# Shaping a nanobody against 6-carboxy-5,6,7,8-tetrahydropterin synthase

Our target is bacterial 6-carboxy-5,6,7,8-tetrahydropterin synthase: MILVRKYSFQAARKLTKIAPDHICANLHGHTFHITIRIEGPINKKNDFVMDFYDIDKIFNKSVFNLLDHKYLNDIKGLESPTTENLAKWIWNKLVKKLPILKEVNVFENDVYGCVYKGD

Our starting nanobody, numbered sequentially along its chain, is: EVQLVESGGGLVQPGGSLRLSCTTSTSLSNLLAVGWYRQAPGKQRELVASINFTGLPYYADSMKGRFTISRDNARNTVFLEMNNLTTEDTAVYYCNAELGSSRGTLDEYWGQGTQVTVSS

Predicted complex (target, then binder):
Amino acid sequence: MILVRKYSFQAARKLTKIAPDHICANLHGHTFHITIRIEGPINKKNDFVMDFYDIDKIFNKSVFNLLDHKYLNDIKGLESPTTENLAKWIWNKLVKKLPILKEVNVFENDVYGCVYKGD
Amino acid sequence: EVQLVESGGGLVQPGGSLRLSCTTSTSLSNLLAVGWYRQAPGKQRELVASINFTGLPYYADSMKGRFTISRDNARNTVFLEMNNLTTEDTAVYYCNAELGSSRGTLDEYWGQGTQVTVSS
């Protein structure tokens, strides 16, 4: 059984490894849309794979509280805060506390996103 | 501040076993996860195993069923049982506790480390 949980946060960033006249080289804000997928058996005692409150506690304390309303470039490991690097960063913050994690999606709009499944 | 006290390290022959203990100064239910890292000479510190507040364990791929993490909530203690040890397991083993972020900074704590030496 796969559980899907969606989050969003707002943050500012600039991309530092692109041409200086590119619009993303300037400071800009985004709403970032995160989807996580976890996979496991249904627990016979409570009929859950995992309680969503526990998933939310892990995500909020490991990811959301560090990123929301922040300048991403000041965060260790996000000095170059591309969608790809953000997806990897989120995975690395979650996987040891949520070992049934299978996928992290990061979308900056309805059209473009990154999907990371670990190395 | 959370204090972590490690014990159980030592010298062991190849194929032997050790059990490491990490006692925390706070209830394990107040922590997102407690786990073990190791650092061999000249190498980077690497995750060995972690157990989260729901009791769900995580193991690094290289540990492949030789190590077992468990907890005793009543004693605020996390255990790492290490079996079938080889010389490649020689390292300082560190306990790590994550409280998580509540105000935009990540709170984590480290023990002083306990030496494990596997030698014939």

Every structure and binding effect here is a model's prediction, so please don't take any as an experimental finding.

## The CDR2 face and its neighbouring loops

Let's begin with Tyr58Arg and Gly100Ala. The binder's Tyr58, in CDR2, lies against target Val95, Lys96 and Pro99, while Gly100, in CDR3, grazes target Lys61. We try the pair, and predicted binding drops sharply. The variant has no reliable bound position. Arginine may be unwelcome beside a target lysine, but we can't separate the two changes.

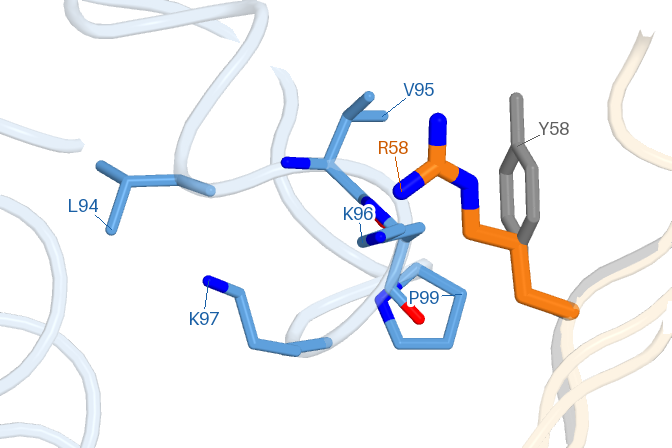
Tyr58Arg overlaid on the earlier pose near target Val95, Lys96 and Pro99, with the old side chain gray, the new one orange and target residues blue. Throughout, dashed lines are the polar contacts of just the one model drawn; the discussion ignores those that don't recur across predictions.

Next come Phe53Tyr, Thr54Tyr, Tyr58Ile and Thr105Leu. Phe53 rests on target Asp54, Lys57 and Ile58, and Thr54 meets that same aspartate. Tyr58 covers the patch we just saw, and Thr105 skims target Leu66. This variant shows far poorer predicted binding, and the model can't place it with confidence. Crowding against the target helix, or losing the ring at 58, could be responsible.

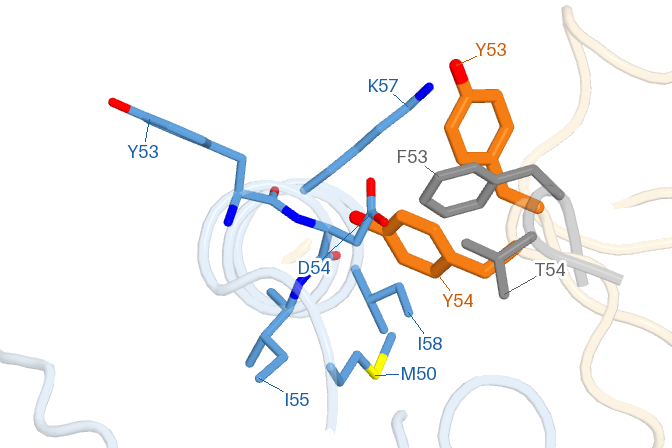
Thr54Tyr and Phe53Tyr on the earlier pose, beside target Asp54, Lys57 and Ile58.

Now take Leu32Val with Gly104Arg. Leu32, in CDR1, sits among target Lys57, Lys61 and Lys97; Gly104 brushes target Asn65, Leu66 and Lys70. The prediction marks the pair as strongly affinity-reducing, with no dependable pose. Perhaps valine is too short to reach the lysines' hydrocarbon stems, or arginine brings unwanted positive charge.

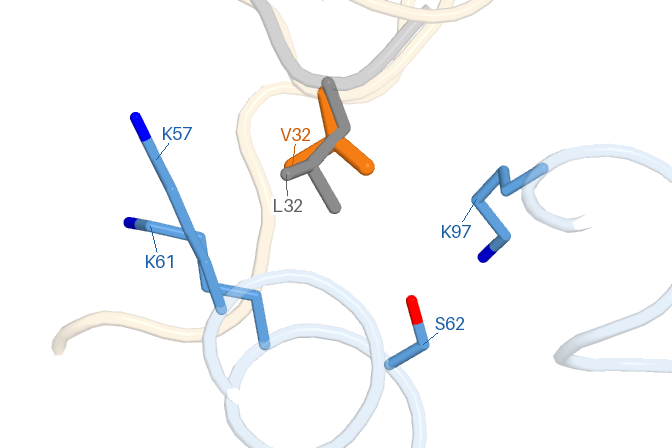
Leu32Val among target Lys57, Lys61 and Lys97.

Consider Ser29Glu, Asn52Tyr, Glu98Tyr and Gly100Trp. Ser29 and Gly100 lightly touch target Lys57 and Lys61, respectively. Asn52 hydrogen-bonds to the backbone of target Lys97, and Glu98 forms salt bridges with target Lys96 and Lys97. Introducing these changes is expected to lower binding greatly. No convincing pose emerges, plausibly because bulky rings replace two well-matched polar groups.

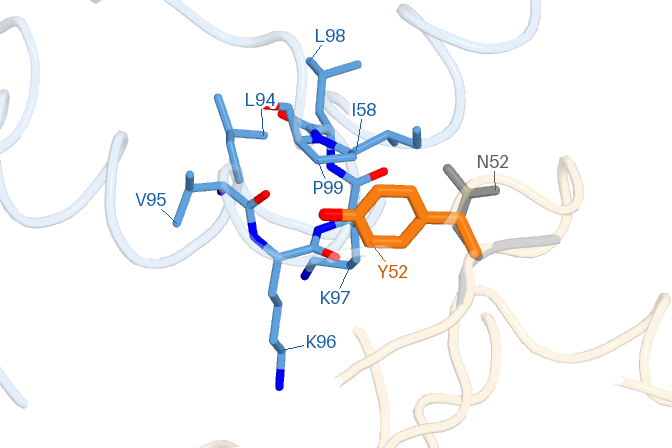
Asn52Tyr on the earlier pose, near target Ile58, Lys96 and Lys97.

Within CDR2, we have Ser50Arg and Thr54Pro. Ser50 just reaches target Lys96, and Thr54 leans on target Asp54. In the model, this looks like a much worse binder than the running best, still our starting design. Its placement is uncertain; arginine might repel the lysine, or proline might distort the loop.

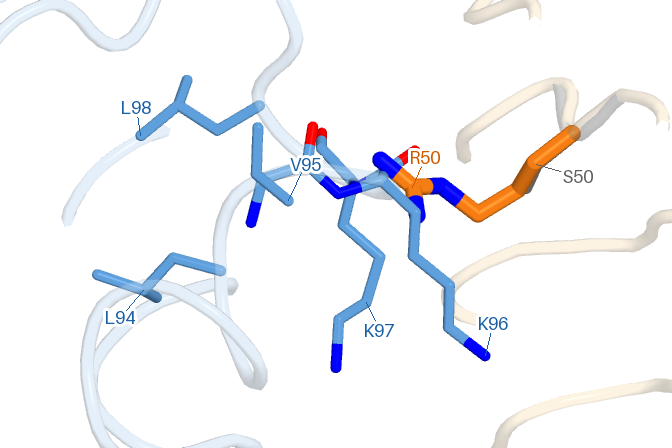
Ser50Arg on the earlier pose, near target Lys96 and Lys97.

## The patch around target Pro99

Here are Leu56Met and Arg103Tyr. Leu56, in CDR2, touches target Pro99, while Arg103, in CDR3, has no steady partner. What the pair produces is tighter predicted binding, and it becomes the running best. Met56 reaches target Met50 and Ile100 as well as Pro99, and Tyr103 grazes target Asn65. Flexible methionine seems to suit this hydrophobic patch, though removing a positive charge may also help.

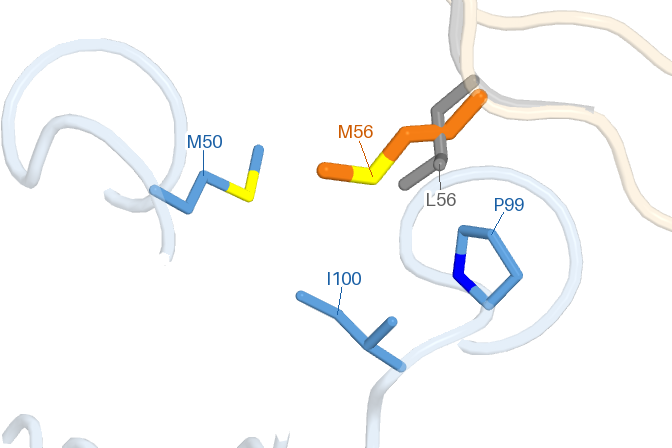
Leu56Met beside target Met50, Pro99 and Ile100.

From there, we take Met56Leu, Pro57Thr, Tyr58Asn and Ser102Gly. Met56 and Tyr58 both lie against target Pro99, Pro57 skims it, and Ser102 skims target Asn65. We try them, and binding falls steeply, per the model. Leu56 and Asn58 each keep only target Pro99, Thr57 still skims it, and Gly102 has no lasting contact. Thinner coverage of this patch is the likely cost.

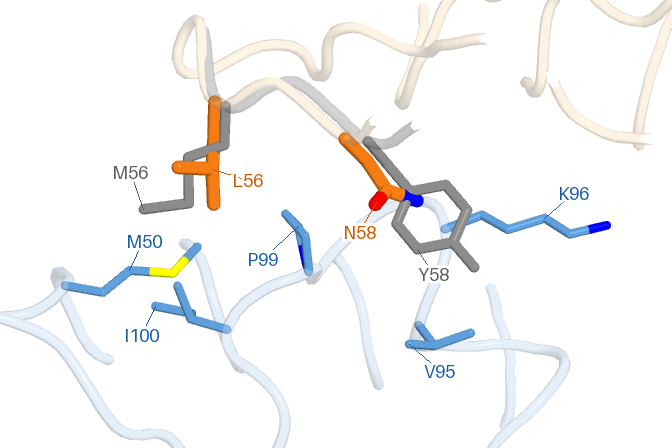
Met56Leu and Tyr58Asn with target Met50, Val95, Lys96, Pro99 and Ile100.

## The target's lysine-rich helices

Now for Ala33Leu and Leu106Glu. Ala33, in CDR1, hardly reaches target Lys97; Leu106, in CDR3, brushes target Lys61 and Leu66. This variant shows better predicted binding, so both changes carry forward. Leu33 nestles against target Lys96 and Lys97, while Glu106 rests on target Leu66 and forms a salt bridge with Lys93. Together these apparently outweigh two losses: binder Ser50's hydrogen bond to the target Lys96 backbone, and binder Glu98's packing against target Lys97.

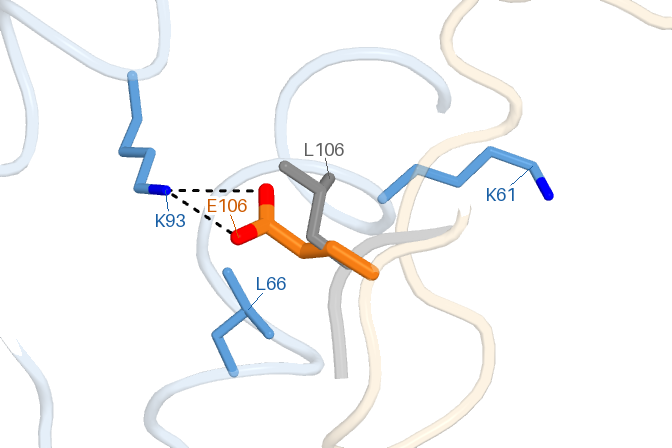
Leu106Glu with target Lys61, Leu66 and Lys93.

What about Leu32Met with Glu106Arg? Leu32 now contacts target Ile58 alongside its three lysines, and Glu106 pairs with target Lys93. In the model, this looks like a worse binder than the running best. Met32 lets go of target Lys97, and Arg106 finds no steady partner. Either the lost packing or the reversed charge could explain it.

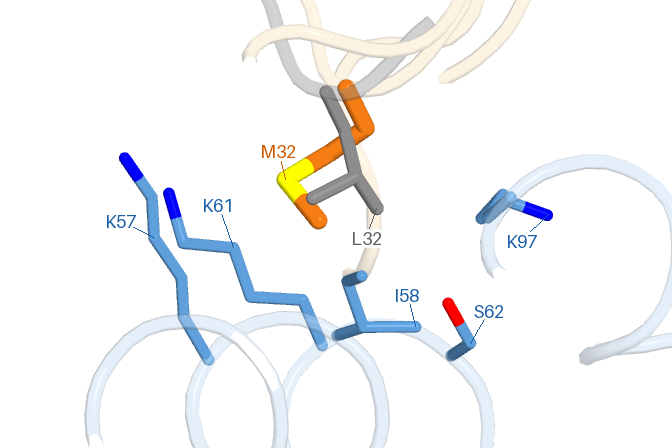
Leu32Met among target Lys57, Ile58, Lys61 and Lys97.

Next are Asn52His and Ser101Asp. Asn52 bonds to the target Lys97 backbone. Ser101 uses its own backbone to hydrogen-bond with target Lys61 and Asn65, and touches Leu66. Introducing the pair is predicted to lower binding severely. With no trustworthy pose, we can only suspect that histidine fits asparagine's site poorly, or that aspartate is costly to bury against target Leu66.

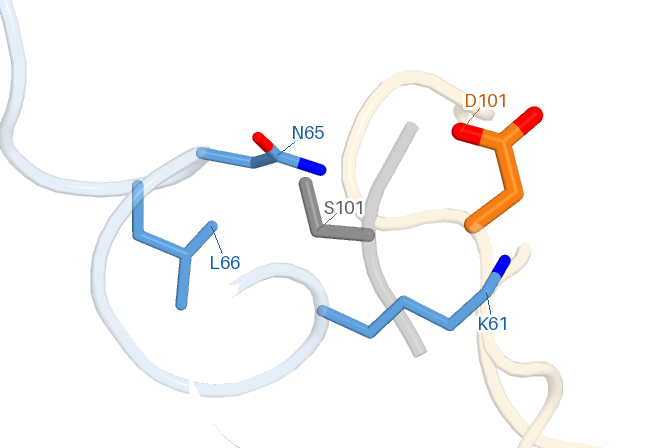
Ser101Asp on the earlier pose, near target Lys61, Asn65 and Leu66.

Take Phe53Lys and Glu106Ile. Phe53 covers target Asp54, Lys57 and Ile58, while Glu106 meets target Leu66 and Lys93. As modelled, this looks like a far worse binder than the running best, and its pose is unresolved. Trading an aromatic ring for a positive charge beside target Lys57 seems unfavorable, and isoleucine cannot form a salt bridge.

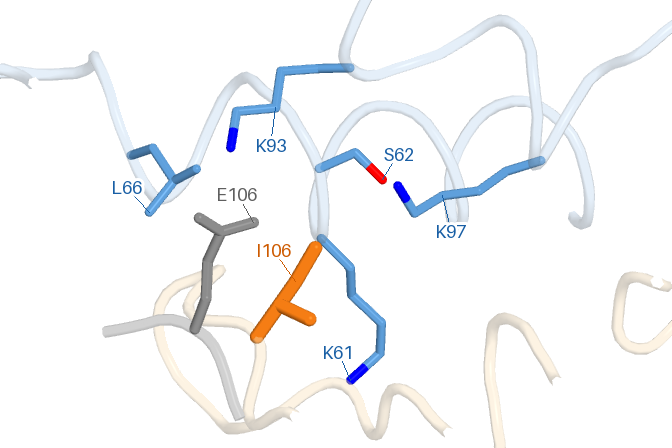
Glu106Ile on the earlier pose, near target Lys61, Leu66 and Lys93.

## CDR1 and CDR3 around target Lys61 and Asn65

We turn to Ser101Tyr and Tyr103Gly. Ser101 makes its backbone bonds to target Lys61 and Asn65, while Tyr103 skirts target Asn65 and Lys70. What these changes produce is essentially unaltered predicted binding, and the running best stays. Tyr101 keeps both bonds and lies against target Asn65 and Leu66; Gly103 loses touch. Bonds made by the backbone can presumably survive some side-chain swaps.

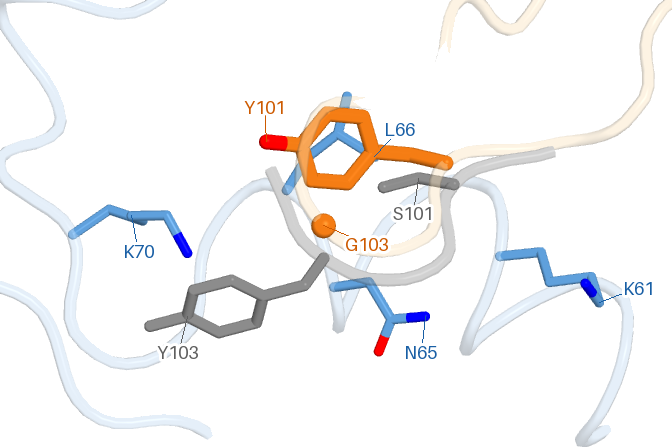
Ser101Tyr and Tyr103Gly with target Lys61, Asn65, Leu66 and Lys70.

Now combine Leu32Ile, Leu33Arg, Pro57Leu and Gly104Pro. The two leucines lie against the target's lysines, Pro57 grazes target Pro99, and Gly104 bonds backbone to backbone with target Asn65. We try the set, and modelled binding drops sharply. Ile32 keeps only target Ile58 and Lys61, while positions 33 and 57 retain their partners. Pro104 disengages, and binder Ser101 loses both backbone bonds. Proline, rigid and lacking an amide hydrogen, may upset CDR3 more than new bonds from binder Ser50 and Glu98 can repay.

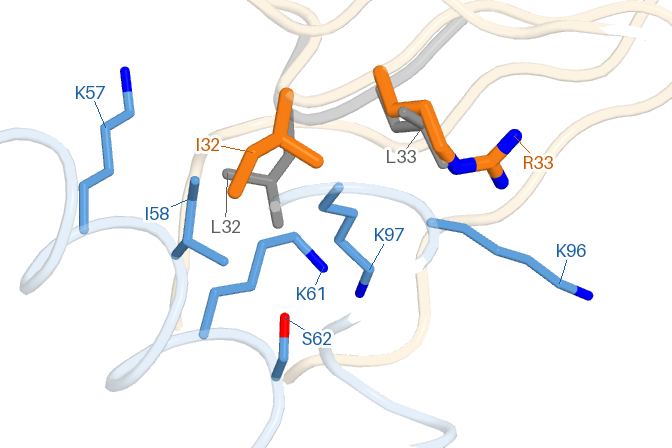
Leu32Ile and Leu33Arg among target Ile58, Lys61, Lys96 and Lys97.

Then come Thr54Ile and Glu106Leu. Thr54 touches target Asp54, and Glu106 bridges to target Lys93. This variant shows roughly unchanged predicted binding and isn't carried forward. Ile54 adds contact with target Met50, while Leu106 only brushes the target. A gain may cancel a loss here, or the salt bridge may simply matter little.

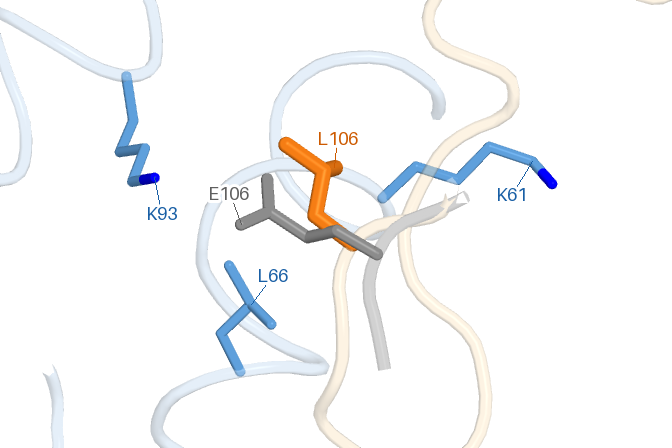
Glu106Leu beside target Lys61, Leu66 and Lys93.

Consider Leu32Gln with Gly104Met. Leu32 contacts target Lys57, Ile58, Lys61 and Lys97, and Gly104 holds the target Asn65 backbone. The computed verdict is strongly affinity-reducing. Gln32 loses target Lys57 and Ile58, and Met104 has no stable contact, although binder Glu98 and Ser101 gain interactions. Position 32 may need a hydrophobic side chain, and 104 may need glycine's flexibility.

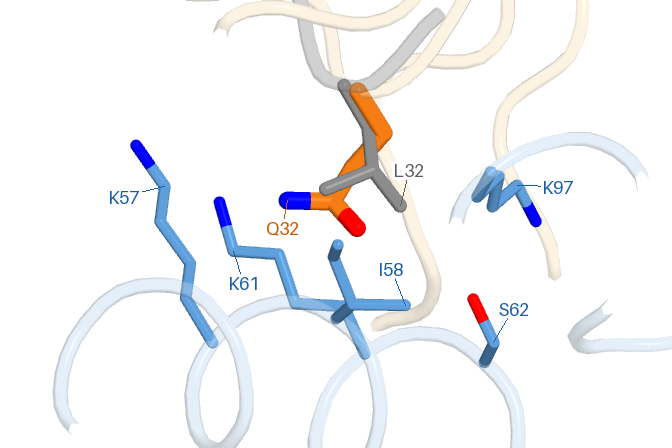
Leu32Gln among target Lys57, Ile58, Lys61 and Lys97.

Now Leu32Ala comes with Leu99Tyr. Leu32 occupies that same site, and Leu99, in CDR3, lightly touches target Lys61. Introducing both is expected to lower binding substantially. Ala32 retains only target Lys97 and Tyr99 has no steady partner, though binder Ser101 gains a hydrogen bond. Alanine is probably too small to fill leucine's place.

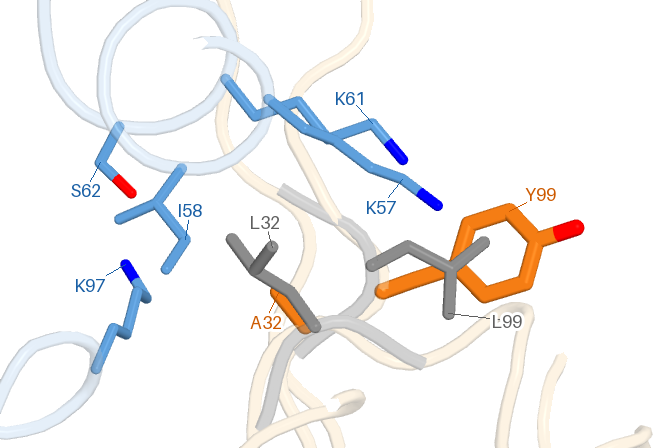
Leu32Ala and Leu99Tyr near target Lys57, Ile58, Lys61 and Lys97.

## Contacts near target Met50 and along CDR3

Let's look at Leu33Ala and Met56Leu, which restore two starting residues. Leu33 rests on target Lys96 and Lys97; Met56 spans target Met50, Pro99 and Ile100. By prediction, this looks like a worse binder than the running best. Ala33 merely grazes target Lys97 and Leu56 keeps only target Pro99, although binder Glu98 regains its packing. That suggests at least one of the longer side chains contributes.

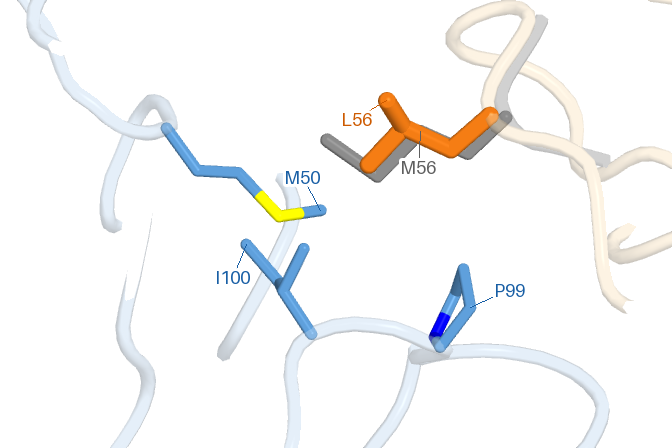
Met56Leu beside target Met50, Pro99 and Ile100.

Next we have Ser101Lys and Tyr103Ser. Recall that Ser101 bonds through its backbone, while Tyr103 skims target Asn65 and Lys70. What the pair produces is about the same computed binding, so the running best stands. Lys101 preserves the backbone bonds, and Ser103 falls out of contact. Binder Ser102 gains a hydrogen bond to target Lys61, while Glu106 slips off target Leu66. Again, the backbone seems to matter most at 101.

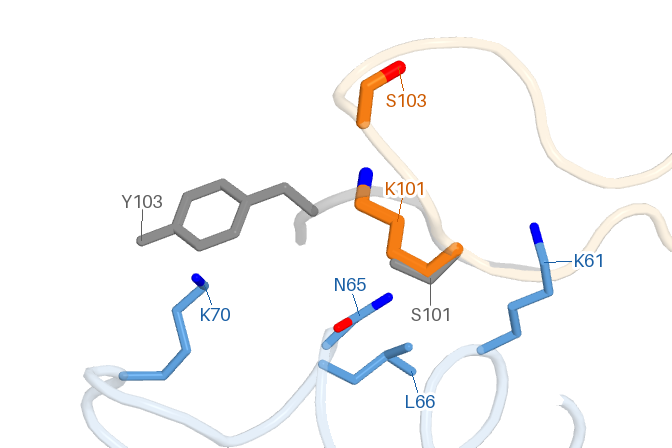
Ser101Lys and Tyr103Ser with target Lys61, Asn65, Leu66 and Lys70.

Now take Asn30Ser, Ser50Ala, Thr54Leu and Ser102Glu. Asn30 has no steady contact, Ser50 grazes target Lys96, Thr54 meets target Asp54, and Ser102's backbone bonds to target Asn65. We try them, and predicted binding rises, giving a new running best. Glu102 forms a salt bridge with target Lys61, Leu54 stays against target Asp54, and Ser30 and Ala50 make no lasting contact. The charge pair is an appealing explanation, but no variant isolates it.

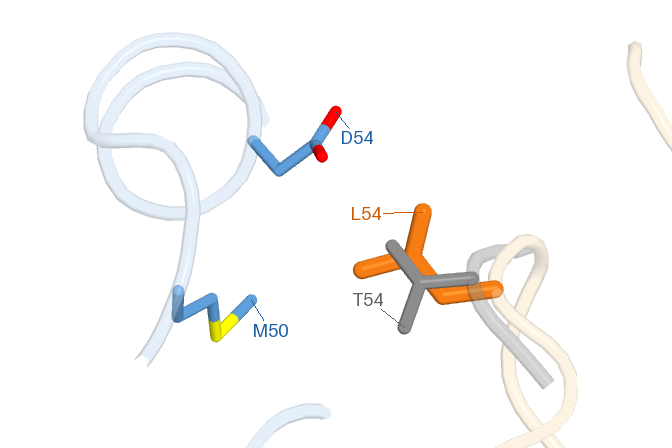
Thr54Leu beside target Met50 and Asp54.

## The whole interface

That variant is our best overall, predicted to bind far better than the start, with a confidently modelled interface. It carries Asn30Ser, Ala33Leu, Ser50Ala, Thr54Leu, Leu56Met, Ser102Glu, Arg103Tyr and Leu106Glu.

Its sequence is: EVQLVESGGGLVQPGGSLRLSCTTSTSLSSLLLVGWYRQAPGKQRELVAAINFLGMPYYADSMKGRFTISRDNARNTVFLEMNNLTTEDTAVYYCNAELGSEYGTEDEYWGQGTQVTVSS

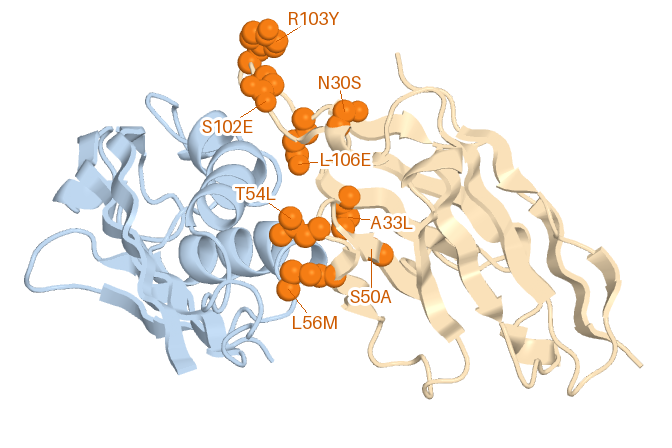
The final complex, with the target pale blue, the binder pale orange and side chains that differ from the start as orange spheres.

So what does this target want? The predictions favor a binder that meets both parts of its lysines: hydrocarbon for the stems, and acid for the charged tips. Binder Leu32 and Leu33 supply the packing, while Glu98 pairs with target Lys96 and Lys97, Glu102 with target Lys61, and the seemingly more negotiable Glu106 with target Lys93. The binder's framework adds Tyr37 and Leu47 against target Lys96.

In CDR2, they favor aromatic rings at 53 and 58, asparagine at 52 to bond with the target backbone, and methionine at 56 to span the hydrophobic patch. Position 54 accommodates threonine, isoleucine or leucine. In CDR3, they favor glycine at 104 and intact backbone bonds at 101, where serine, tyrosine and lysine all serve.

They discourage replacing binder Leu32, stripping CDR2 of its rings, putting proline at 54 or 104, and adding arginine beside the target's lysines. Since every variant combines changes, each of these preferences remains an inference.